# Designing a minibinder against POP5

The target is POP5, a protein subunit of ribonuclease P/MRP from Vairimorpha. The site spans helices and strands, with hydrophobic side chains bordered by lysines and arginines.

Target sequence: MTVRKYRYISFSYSLLEGKNVSLENSIISIIRDKVNENFGEHVLYRLQNLALLEYLHENNIFVIRVDRDICKFILFSLVSVGQINGMKVNFKILFVSGIYKKLLKRLRDSISKPENKNIC

Starting 91-residue minibinder: DEEEEFSEEEEEYVEYLNKIFKKAARKAREKAKEKGMKNEEEYIEEFLKILKEMAKKEEGPYGPYAEEVLEEIMPGGSSEDEDDELLEDED

Predicted complex (target, then binder):
């Protein structure tokens, strides 16, 4: 039995120092490098199914797919990244789901949700 | 109101989640050094254990939120999510 089970992770990033730099072309490398730093090649070789599925450039949000068994290594690594090329960065985990459509719906609802304000 | 941002409630949950993830990661590394852990599974298991403890200690809405996220990442979870890929096309 070899059915692969995935997890989908949405996360955002922000850069200190006011640079508005897109990480779209580098985010997978950044994750792989950090996983290698934290856990070594043993885990790194398990990342062959890591994929970037969405990039919401107006919100600086990525959605990635990972194997279920390595999801924990990815989350650990994302929150451990502090700098990219000397620029301070902060990654924030938003939602995690085993069902892609469910994650996308939750993400869109959160971004588009009109405030029924606690702020009166 | 331009809703390109998360709602204020979701932002609070996101901040809480990331706070405990970062704390748990730091504590797991410290404990790994103290015990000489070399195996990646040993200190990732410590990370998950610490996260679970932190989520349980939190009162109010943030604890259950963190536990929900943890259930998505724990091994042996269960259940219903495995089939989404099977429902889609083949090509």
């Amino acid at each position: 039995m070899t059915v692969r089970k995935y997890r989908y992770i949405s996360f955002s990033y922000s850069l200190l120092e006011g640079k508005n730099v897109s990480l779209e072309n580098s985010i997978i490398s950044i994750i792989r490098d950090k996983v290698n730093e934290n856990f070594g090649e043993h885990v790194l070789y398990r990342l062959q199914n890591l994929a970037l599925l969405e990039y919401l450039h107006e919100n600086n949000i990525f959605v990635i797919r990972v194997d279920r068994d390595i999801c924990k290594f990815i989350l650990f690594s994302l929150v451990s990244v502090g700098q990219i090329n000397g620029m301070k960065v902060n990654f924030k985990i938003l939602f995690v789901s085993g069902i892609y459509k469910k994650l996308l719906k939750r993400l869109r609802d959160s971004i588009s949700k009109p405030e029924n304000k606690n702020i009166c | 109101d331009e809703e390109e941002e998360f709602s204020e409630e979701e932002e609070e949950y996101v901040e809480y989640l990331n706070k405990i993830f970062k704390k748990a990661a730091r504590k797991a590394r410290e404990k790994a050094k103290e015990k000489g852990m070399k195996n990646e599974e040993e200190y990732i298991e410590e990370f998950l254990k610490i996260l679970k403890e932190m989520a349980k200690k939190e009162e109010g809405p943030y604890g259950p939120y963190a536990e929900e996220v943890l259930e998505e990442i724990m091994p042996g979870g269960s259940s219903e999510d495995e089939d989404d890929e099977l429902l889609e096309d083949e090509d």

All structures and binding changes described here are computational predictions, not observations. Each mutant is made from the best design so far, called the reference. Changed residues belong to the binder, and the partners they touch belong to the target.

## Leucine in place of Glu3, methionine in place of Phe21, aspartate in place of Glu85

Phe21, in helix 1, rests against Leu75 and Val79, while Glu3 grazes Lys113 and Glu85 touches Tyr6. Does replacing them matter?

Result: Predicted affinity is about the same. Met21 keeps both partners and adds Ile93, suggesting that a flexible hydrophobic chain can replace the ring. Leu3 and Asp85 make no lasting contact.

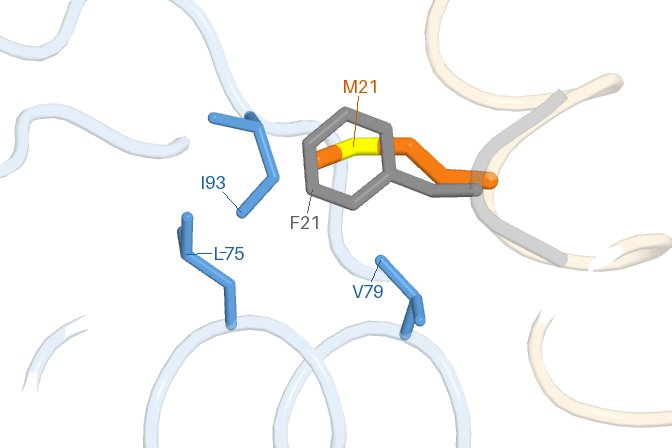
Methionine (orange) in place of Phe21 (gray), with target Leu75, Val79 and Ile93 (blue). In every panel, a dashed line is a polar contact in that particular model; the text counts only contacts that most of the models share.

## Aspartate in place of Glu10, glutamine in place of Glu11, arginine in place of Lys22

Along helix 1, Glu10 brushes Phe95 and Ser110, Glu11 has no partner, and Lys22 hydrogen-bonds to Asn90. What do these conservative changes do?

Result: The mutant is predicted to bind about as tightly, although Asp10 gains a hydrogen bond to Ser110 and Arg22 adds one to the Phe91 backbone.

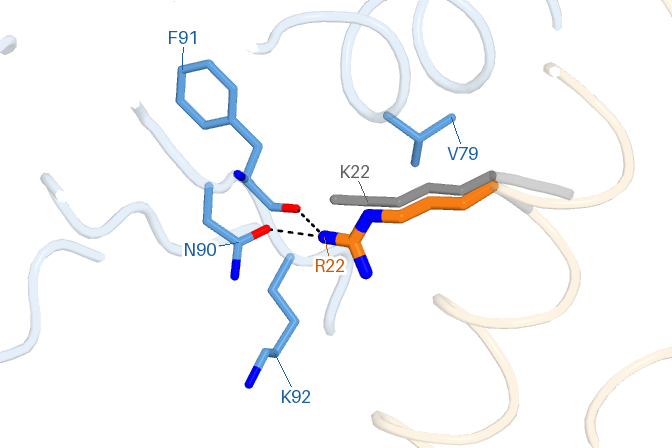
Arginine in place of Lys22, with target Val79, Asn90 and Phe91.

## Methionine in place of Glu72, phenylalanine in place of Ile73, glutamate in place of Pro75

In helix 3, Glu72 forms a salt bridge with Arg7 and contacts Val96 through Gly98, while Ile73 touches Cys71 and Leu75. Loop residue Pro75 grazes Lys72. How does this mutant fare?

Result: It is predicted to bind more weakly. The binder shifts, Phe73 meets Leu75, Ile93 and Val96, and Met72 only skims Val96. The lost salt bridge or the bulkier ring could contribute.

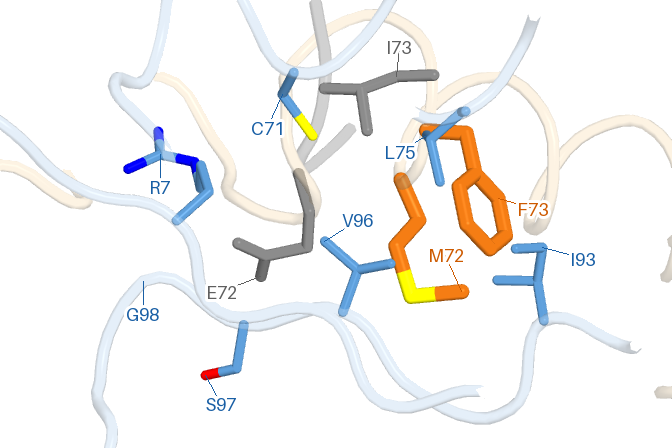
Phenylalanine in place of Ile73 and methionine in place of Glu72, with target Arg7, Leu75 and Val96.

## Leucine in place of Phe6, serine in place of Lys22

Phe6, in the N-terminal loop, nestles among Ile61, Leu94, Leu107, Ser110 and Ile111, and Lys22 bonds to Asn90. Can smaller residues serve?

Result: Predicted affinity is lower. The binder cannot be placed reliably, so poorer filling of that hydrophobic patch is only a possibility.

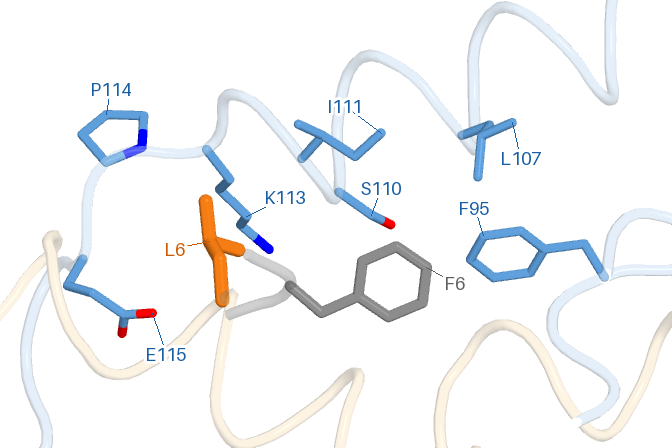
Leucine in place of Phe6, overlaid on the reference pose near target Leu107, Ser110 and Ile111.

## Alanine in place of Leu17, histidine in place of Asn18

Both helix 1 residues touch Ile93, and Asn18 hydrogen-bonds to its backbone. What follows from replacing them?

Result: The changes are predicted to destabilize the complex. No dependable arrangement emerges, perhaps because helix 1 loses its hold on the target strand.

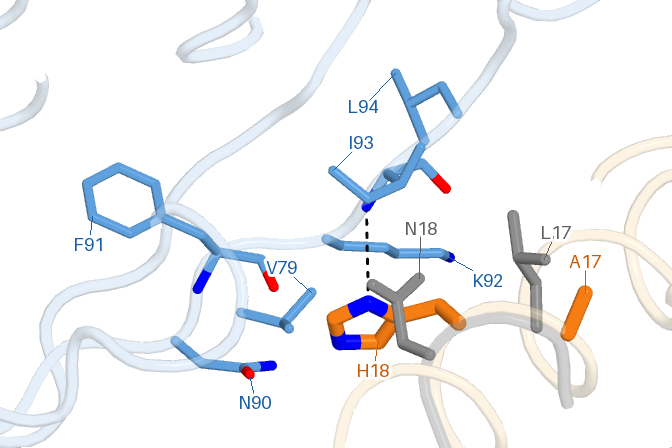
Histidine in place of Asn18 and alanine in place of Leu17, with target Lys92 and Ile93.

## Methionine in place of Glu4, aspartate in place of Glu8

Glu4 bonds through its backbone to Asn59 but lies near the like-charged Glu58, while Glu8 has no partner. Does removing that repulsion matter?

Result: Predicted affinity hardly moves. Met4 only brushes Ser12, Asn59 and Ile61, so the lost hydrogen bond may offset any relief.

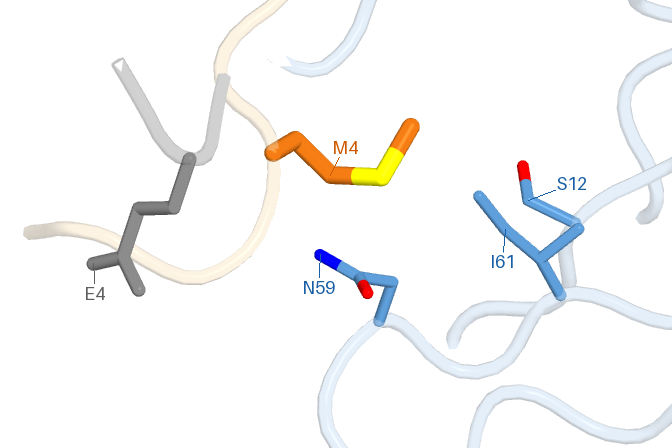
Methionine in place of Glu4, with target Ser12, Asn59 and Ile61.

## Proline in place of Phe6, lysine in place of Leu48

Phe6 occupies its hydrophobic patch, and Leu48, in helix 2, lies against Lys72. How does the complex respond?

Result: Predicted affinity is far lower, and the binder's position is uncertain. Proline probably cannot cover the patch, and Lys48 may repel target Lys72.

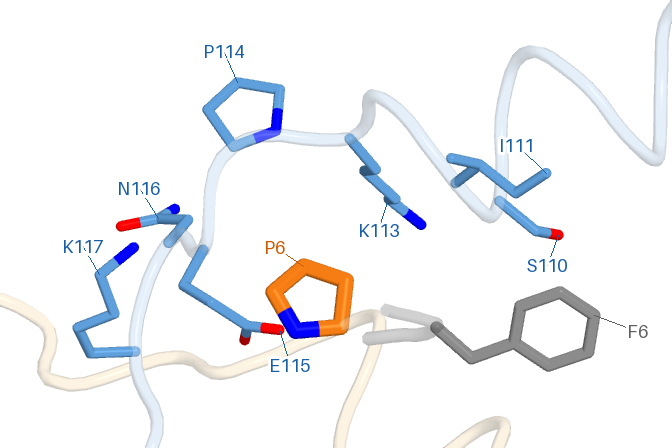
Proline in place of Phe6, overlaid on the reference pose near target Ser110 and Ile111.

## Methionine in place of Glu3, tryptophan in place of Tyr43

Glu3 grazes Lys113, while Tyr43, in helix 2, touches Phe39 and bonds to the Asn38 backbone. What does a larger ring bring?

Result: The complex is predicted to be about as stable. Trp43 trades the hydrogen bond for contact with Phe76, possibly an even exchange. Met3 finds no partner.

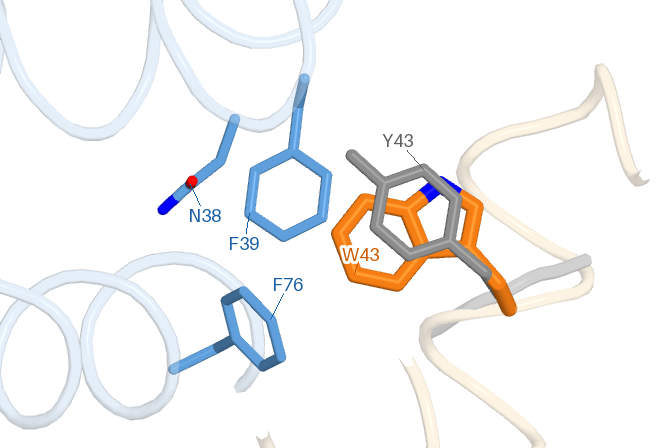
Tryptophan in place of Tyr43, with target Asn38, Phe39 and Phe76.

## Arginine in place of Lys22, proline in place of Glu40, aspartate in place of Ser78

Glu40, early in helix 2, lies against Phe39, His42, Val43 and Phe73. Lys22 bonds to Asn90, and loop residue Ser78 is unengaged. What happens to binding?

Result: The changes are predicted to stabilize the complex, and all three enter the reference. Pro40 touches Phe39 and Val43, Arg22 adds a bond to the Phe91 backbone, and Asp78 remains free. Binder Glu41 gains a salt bridge with Lys72. Proline may suit this nonpolar surface better than a charge, though its effect is not isolated.

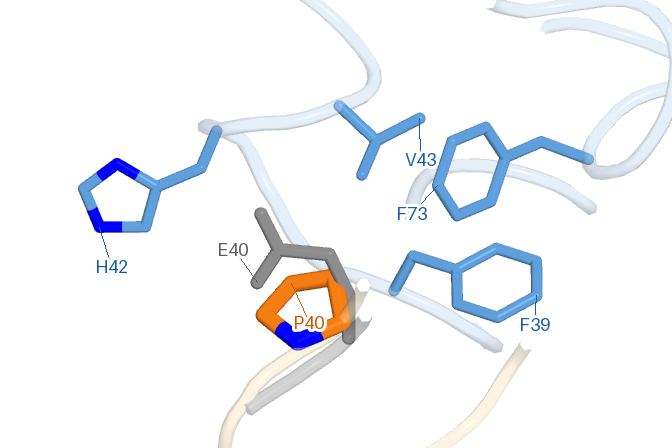
Proline in place of Glu40, with target Phe39, His42, Val43 and Phe73.

## Lysine in place of Arg22, methionine in place of Glu72

Arg22 bonds to Asn90 and Phe91, while Glu72 pairs with Arg7 and contacts Val96 through Gly98. How do these changes compare?

Result: Predicted affinity is higher, and both are carried forward. The binder shifts, Met72 settles on Val96, binder Glu68 pairs with Arg106, and Lys22 keeps only Asn90. Nonpolar contact may help, which suggests that methionine's earlier setback depends on the residues accompanying it.

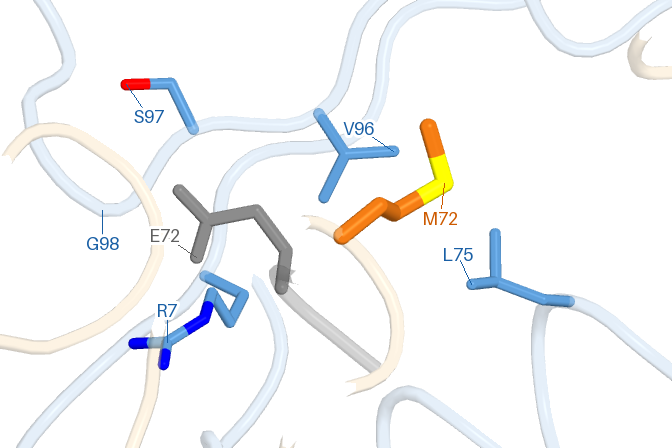
Methionine in place of Glu72, with target Arg7, Val96 and Ser97.

## Lysine in place of Glu2, glycine in place of Asp81

Neither loop residue has a steady partner in the reference. Does their charge matter?

Result: Predicted affinity is essentially unchanged, probably because neither replacement engages the target.

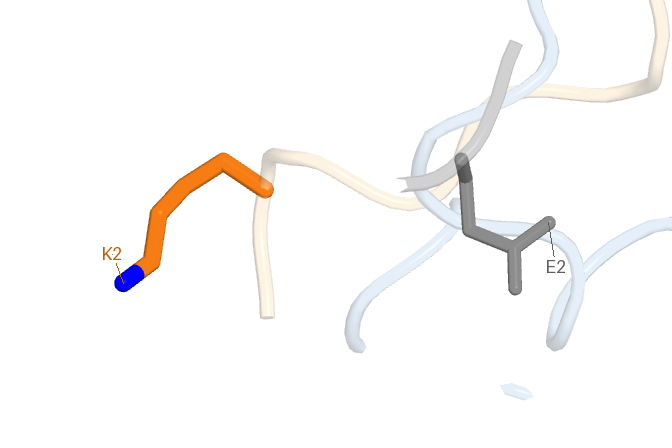
Lysine in place of Glu2, with no target residue near enough to draw.

## Glutamate in place of Asp1, glycine in place of Ala28, isoleucine in place of Glu41

Asp1 is free, Ala28 grazes Phe76, and Glu41, in helix 2, forms salt bridges with Arg46 and Lys72. What is the combined effect?

Result: The mutant is predicted to bind far more weakly. The binder shifts, and Ile41 touches Phe73 but forms neither bridge. That loss is a likely cause, although glycine may also loosen helix 1.

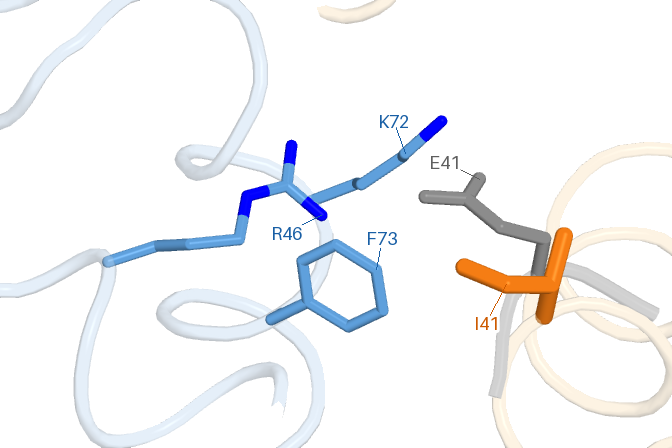
Isoleucine in place of Glu41, with target Arg46, Lys72 and Phe73.

## Proline in place of Glu2, asparagine in place of Glu5

Neither N-terminal glutamate holds on to the target. Does replacing them make a difference?

Result: This mutant is predicted to bind more tightly and becomes the reference. Pro2 meets Ser12, and Asn5 touches Ile111 and bonds to its backbone. Binder Glu3 now engages Ser12 and Leu94, and binder Phe6 reaches Phe95. Together the changes appear to seat the loop.

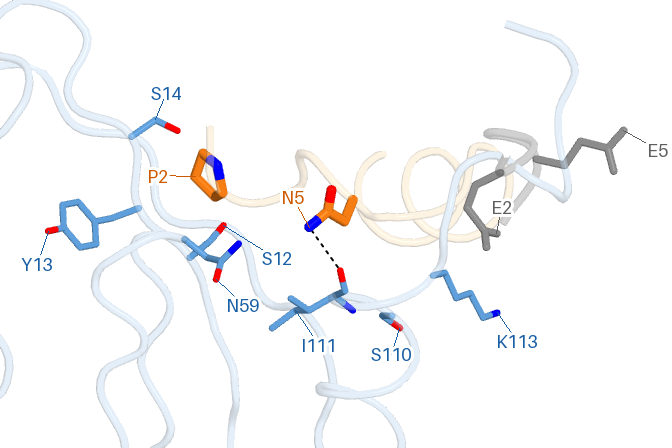
Proline in place of Glu2 and asparagine in place of Glu5, with target Ser12 and Ile111.

## Arginine in place of Lys22, aspartate in place of Glu85

Lys22 bonds to Asn90, and Glu85 now lacks a partner. What does arginine do in this setting?

Result: Predicted affinity stays level. Arg22 again reaches the Phe91 backbone, a bond that apparently adds little, and Asp85 stays free.

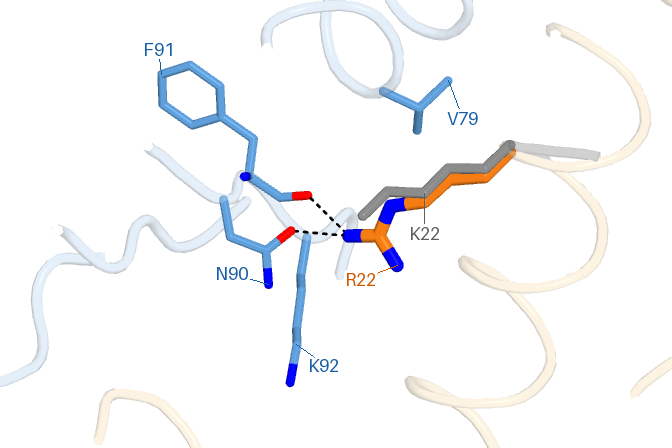
Arginine in place of Lys22, with target Asn90 and Phe91.

## Methionine in place of Ile44, tryptophan in place of Phe47

In helix 2, Ile44 sits among Phe39, Lys72, Phe73 and Phe76, and Phe47 leans on Phe76. How do longer or larger side chains fare?

Result: They are predicted to destabilize the complex greatly. Met44 keeps its partners and Trp47 adds Lys72 and Leu75, but the binder shifts and its Glu45 and Leu48 lose Lys72. Crowding by tryptophan seems plausible.

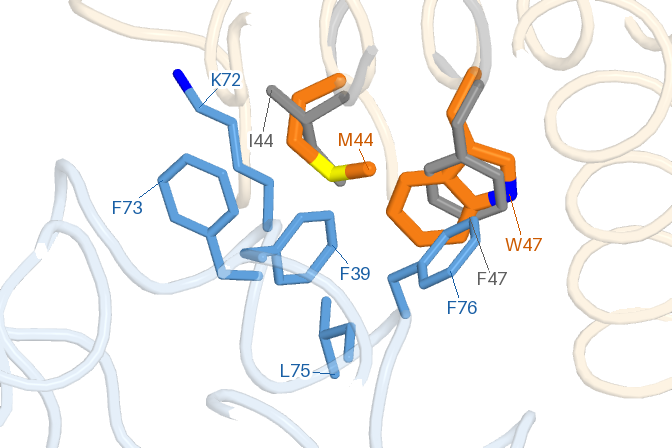
Methionine in place of Ile44 and tryptophan in place of Phe47, with target Phe39, Lys72 and Phe76.

## Phenylalanine in place of Glu8, lysine in place of Arg29 and of Phe47

Glu8 is unengaged, Arg29 hydrogen-bonds to Ser80, and Phe47 touches Phe76. What comes of rearranging rings and charges?

Result: Predicted affinity is far lower, with no trustworthy placement of the binder. Lys47 may be ill suited beside target Phe76 and Lys72, but there are no contacts to confirm this.

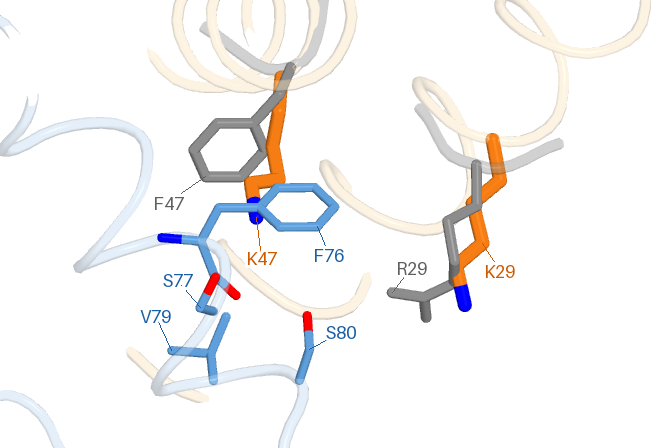
Lysine in place of Phe47 and of Arg29, overlaid on the reference pose near target Phe76 and Ser80.

## Leucine in place of Glu3 and of Tyr43, methionine in place of Ile44

Glu3 contacts Ser12 and Leu94, while Tyr43 and Ile44 share Phe39 and Phe76. Do their exact shapes matter?

Result: The mutant is predicted to bind about as tightly. Leu3 loses the Ser12 bond, while Leu43 and Met44 keep their positions' partners. Tolerance of Met44 here points to Trp47 as the likelier cause of the loss when those two are paired.

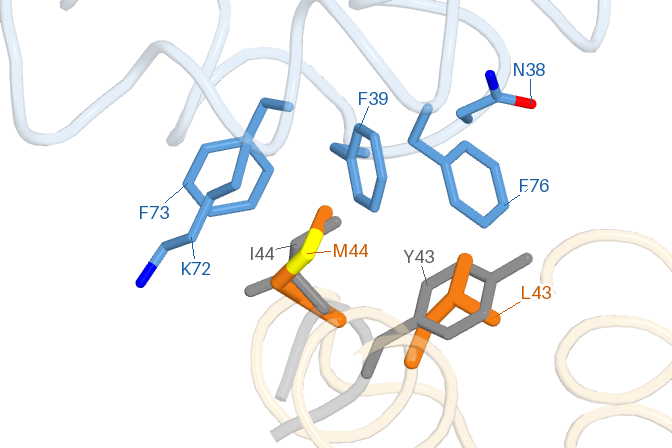
Methionine in place of Ile44 and leucine in place of Tyr43, with target Phe39, Phe73 and Phe76.

## Phenylalanine in place of Pro40, alanine in place of Glu82

Pro40 rests on Phe39 and Val43, and loop residue Glu82 skims Lys5 and Ile99. What does more hydrophobic surface do?

Result: Predicted affinity is lower. Phe40 adds His42 and Phe73, but binder Glu41 loses its bridge to Arg46. Ala82 makes only glancing contact. Proline's compactness or rigidity may count for more than extra packing.

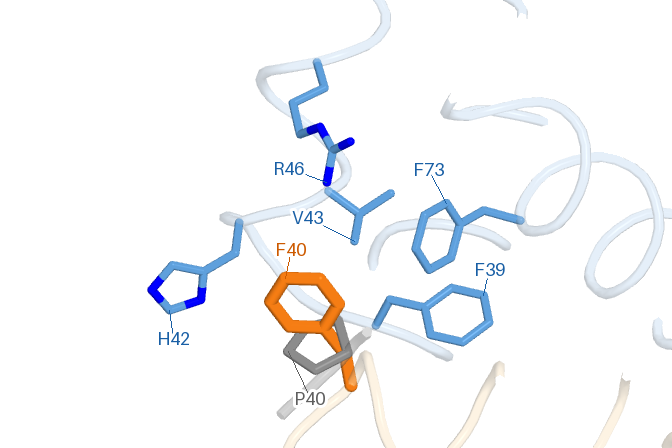
Phenylalanine in place of Pro40, with target Phe39, His42, Arg46 and Phe73.

## Threonine in place of Glu3, arginine in place of Asn5, isoleucine in place of Asn18

Glu3 hydrogen-bonds to Ser12, Asn5 to the Ile111 backbone, and Asn18 to the Ile93 backbone. How does this mutant compare?

Result: It is predicted to bind far more weakly, and its position is unresolved. Isoleucine's side chain cannot make Asn18's hydrogen bond, a possible cause, though the loop changes may contribute.

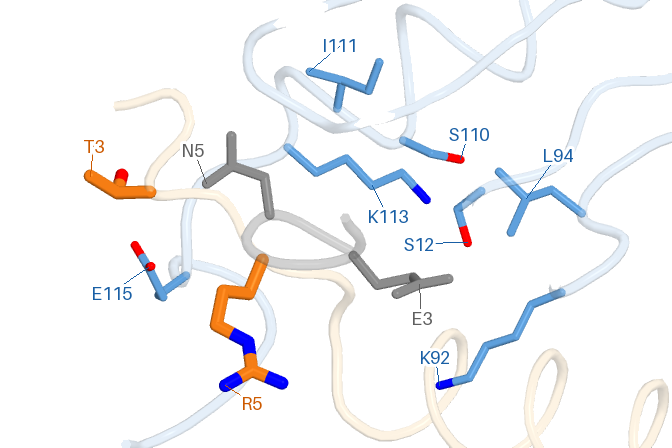
Arginine in place of Asn5 and threonine in place of Glu3, overlaid on the reference pose near target Ser12 and Ile111.

## The final design and what POP5 wants

The best design overall: DPEENFSEEEEEYVEYLNKIFKKAARKAREKAKEKGMKNPEEYIEEFLKILKEMAKKEEGPYGPYAEEVLEMIMPGGDSEDEDDELLEDED

It carries proline in place of Glu2 and of Glu40, asparagine in place of Glu5, methionine in place of Glu72 and aspartate in place of Ser78. Its predicted affinity is far higher than the starting design's, and its interface is modelled with confidence. In this final model, Asp78 bonds to Ser97 and Gly98 and pairs with Lys102.

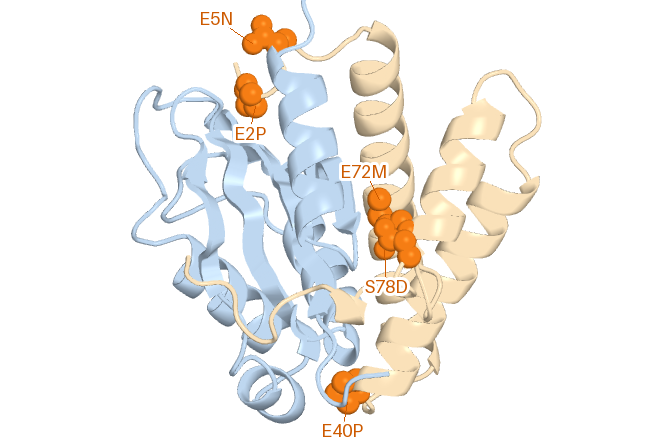
The final complex, with the target pale blue, the binder pale orange and changed side chains as orange spheres.

The predictions favor hydrophobic cover for target Phe39, Leu75, Phe76 and Val79, supplied by a compact Pro40, by Phe47 and by binder positions 21, 43 and 44, which each tolerate some variation. They also favor Phe6 near target Leu94 and Phe95, Leu17 on Ile93, Met72 on Val96 and Pro2 beside Ser12. The preferred polar anchors are asparagines at binder positions 5 and 18, which bond to target backbone, and an acid at 41 facing Arg46 and Lys72. Either lysine or arginine serves at 22.

Because the changes come in groups, individual roles remain inferences. With that caution, the predictions argue against shrinking binder Phe6, replacing Asn18, removing the charge of Glu41, enlarging Pro40 or Phe47, and placing lysine at 47 or 48, near target Lys72.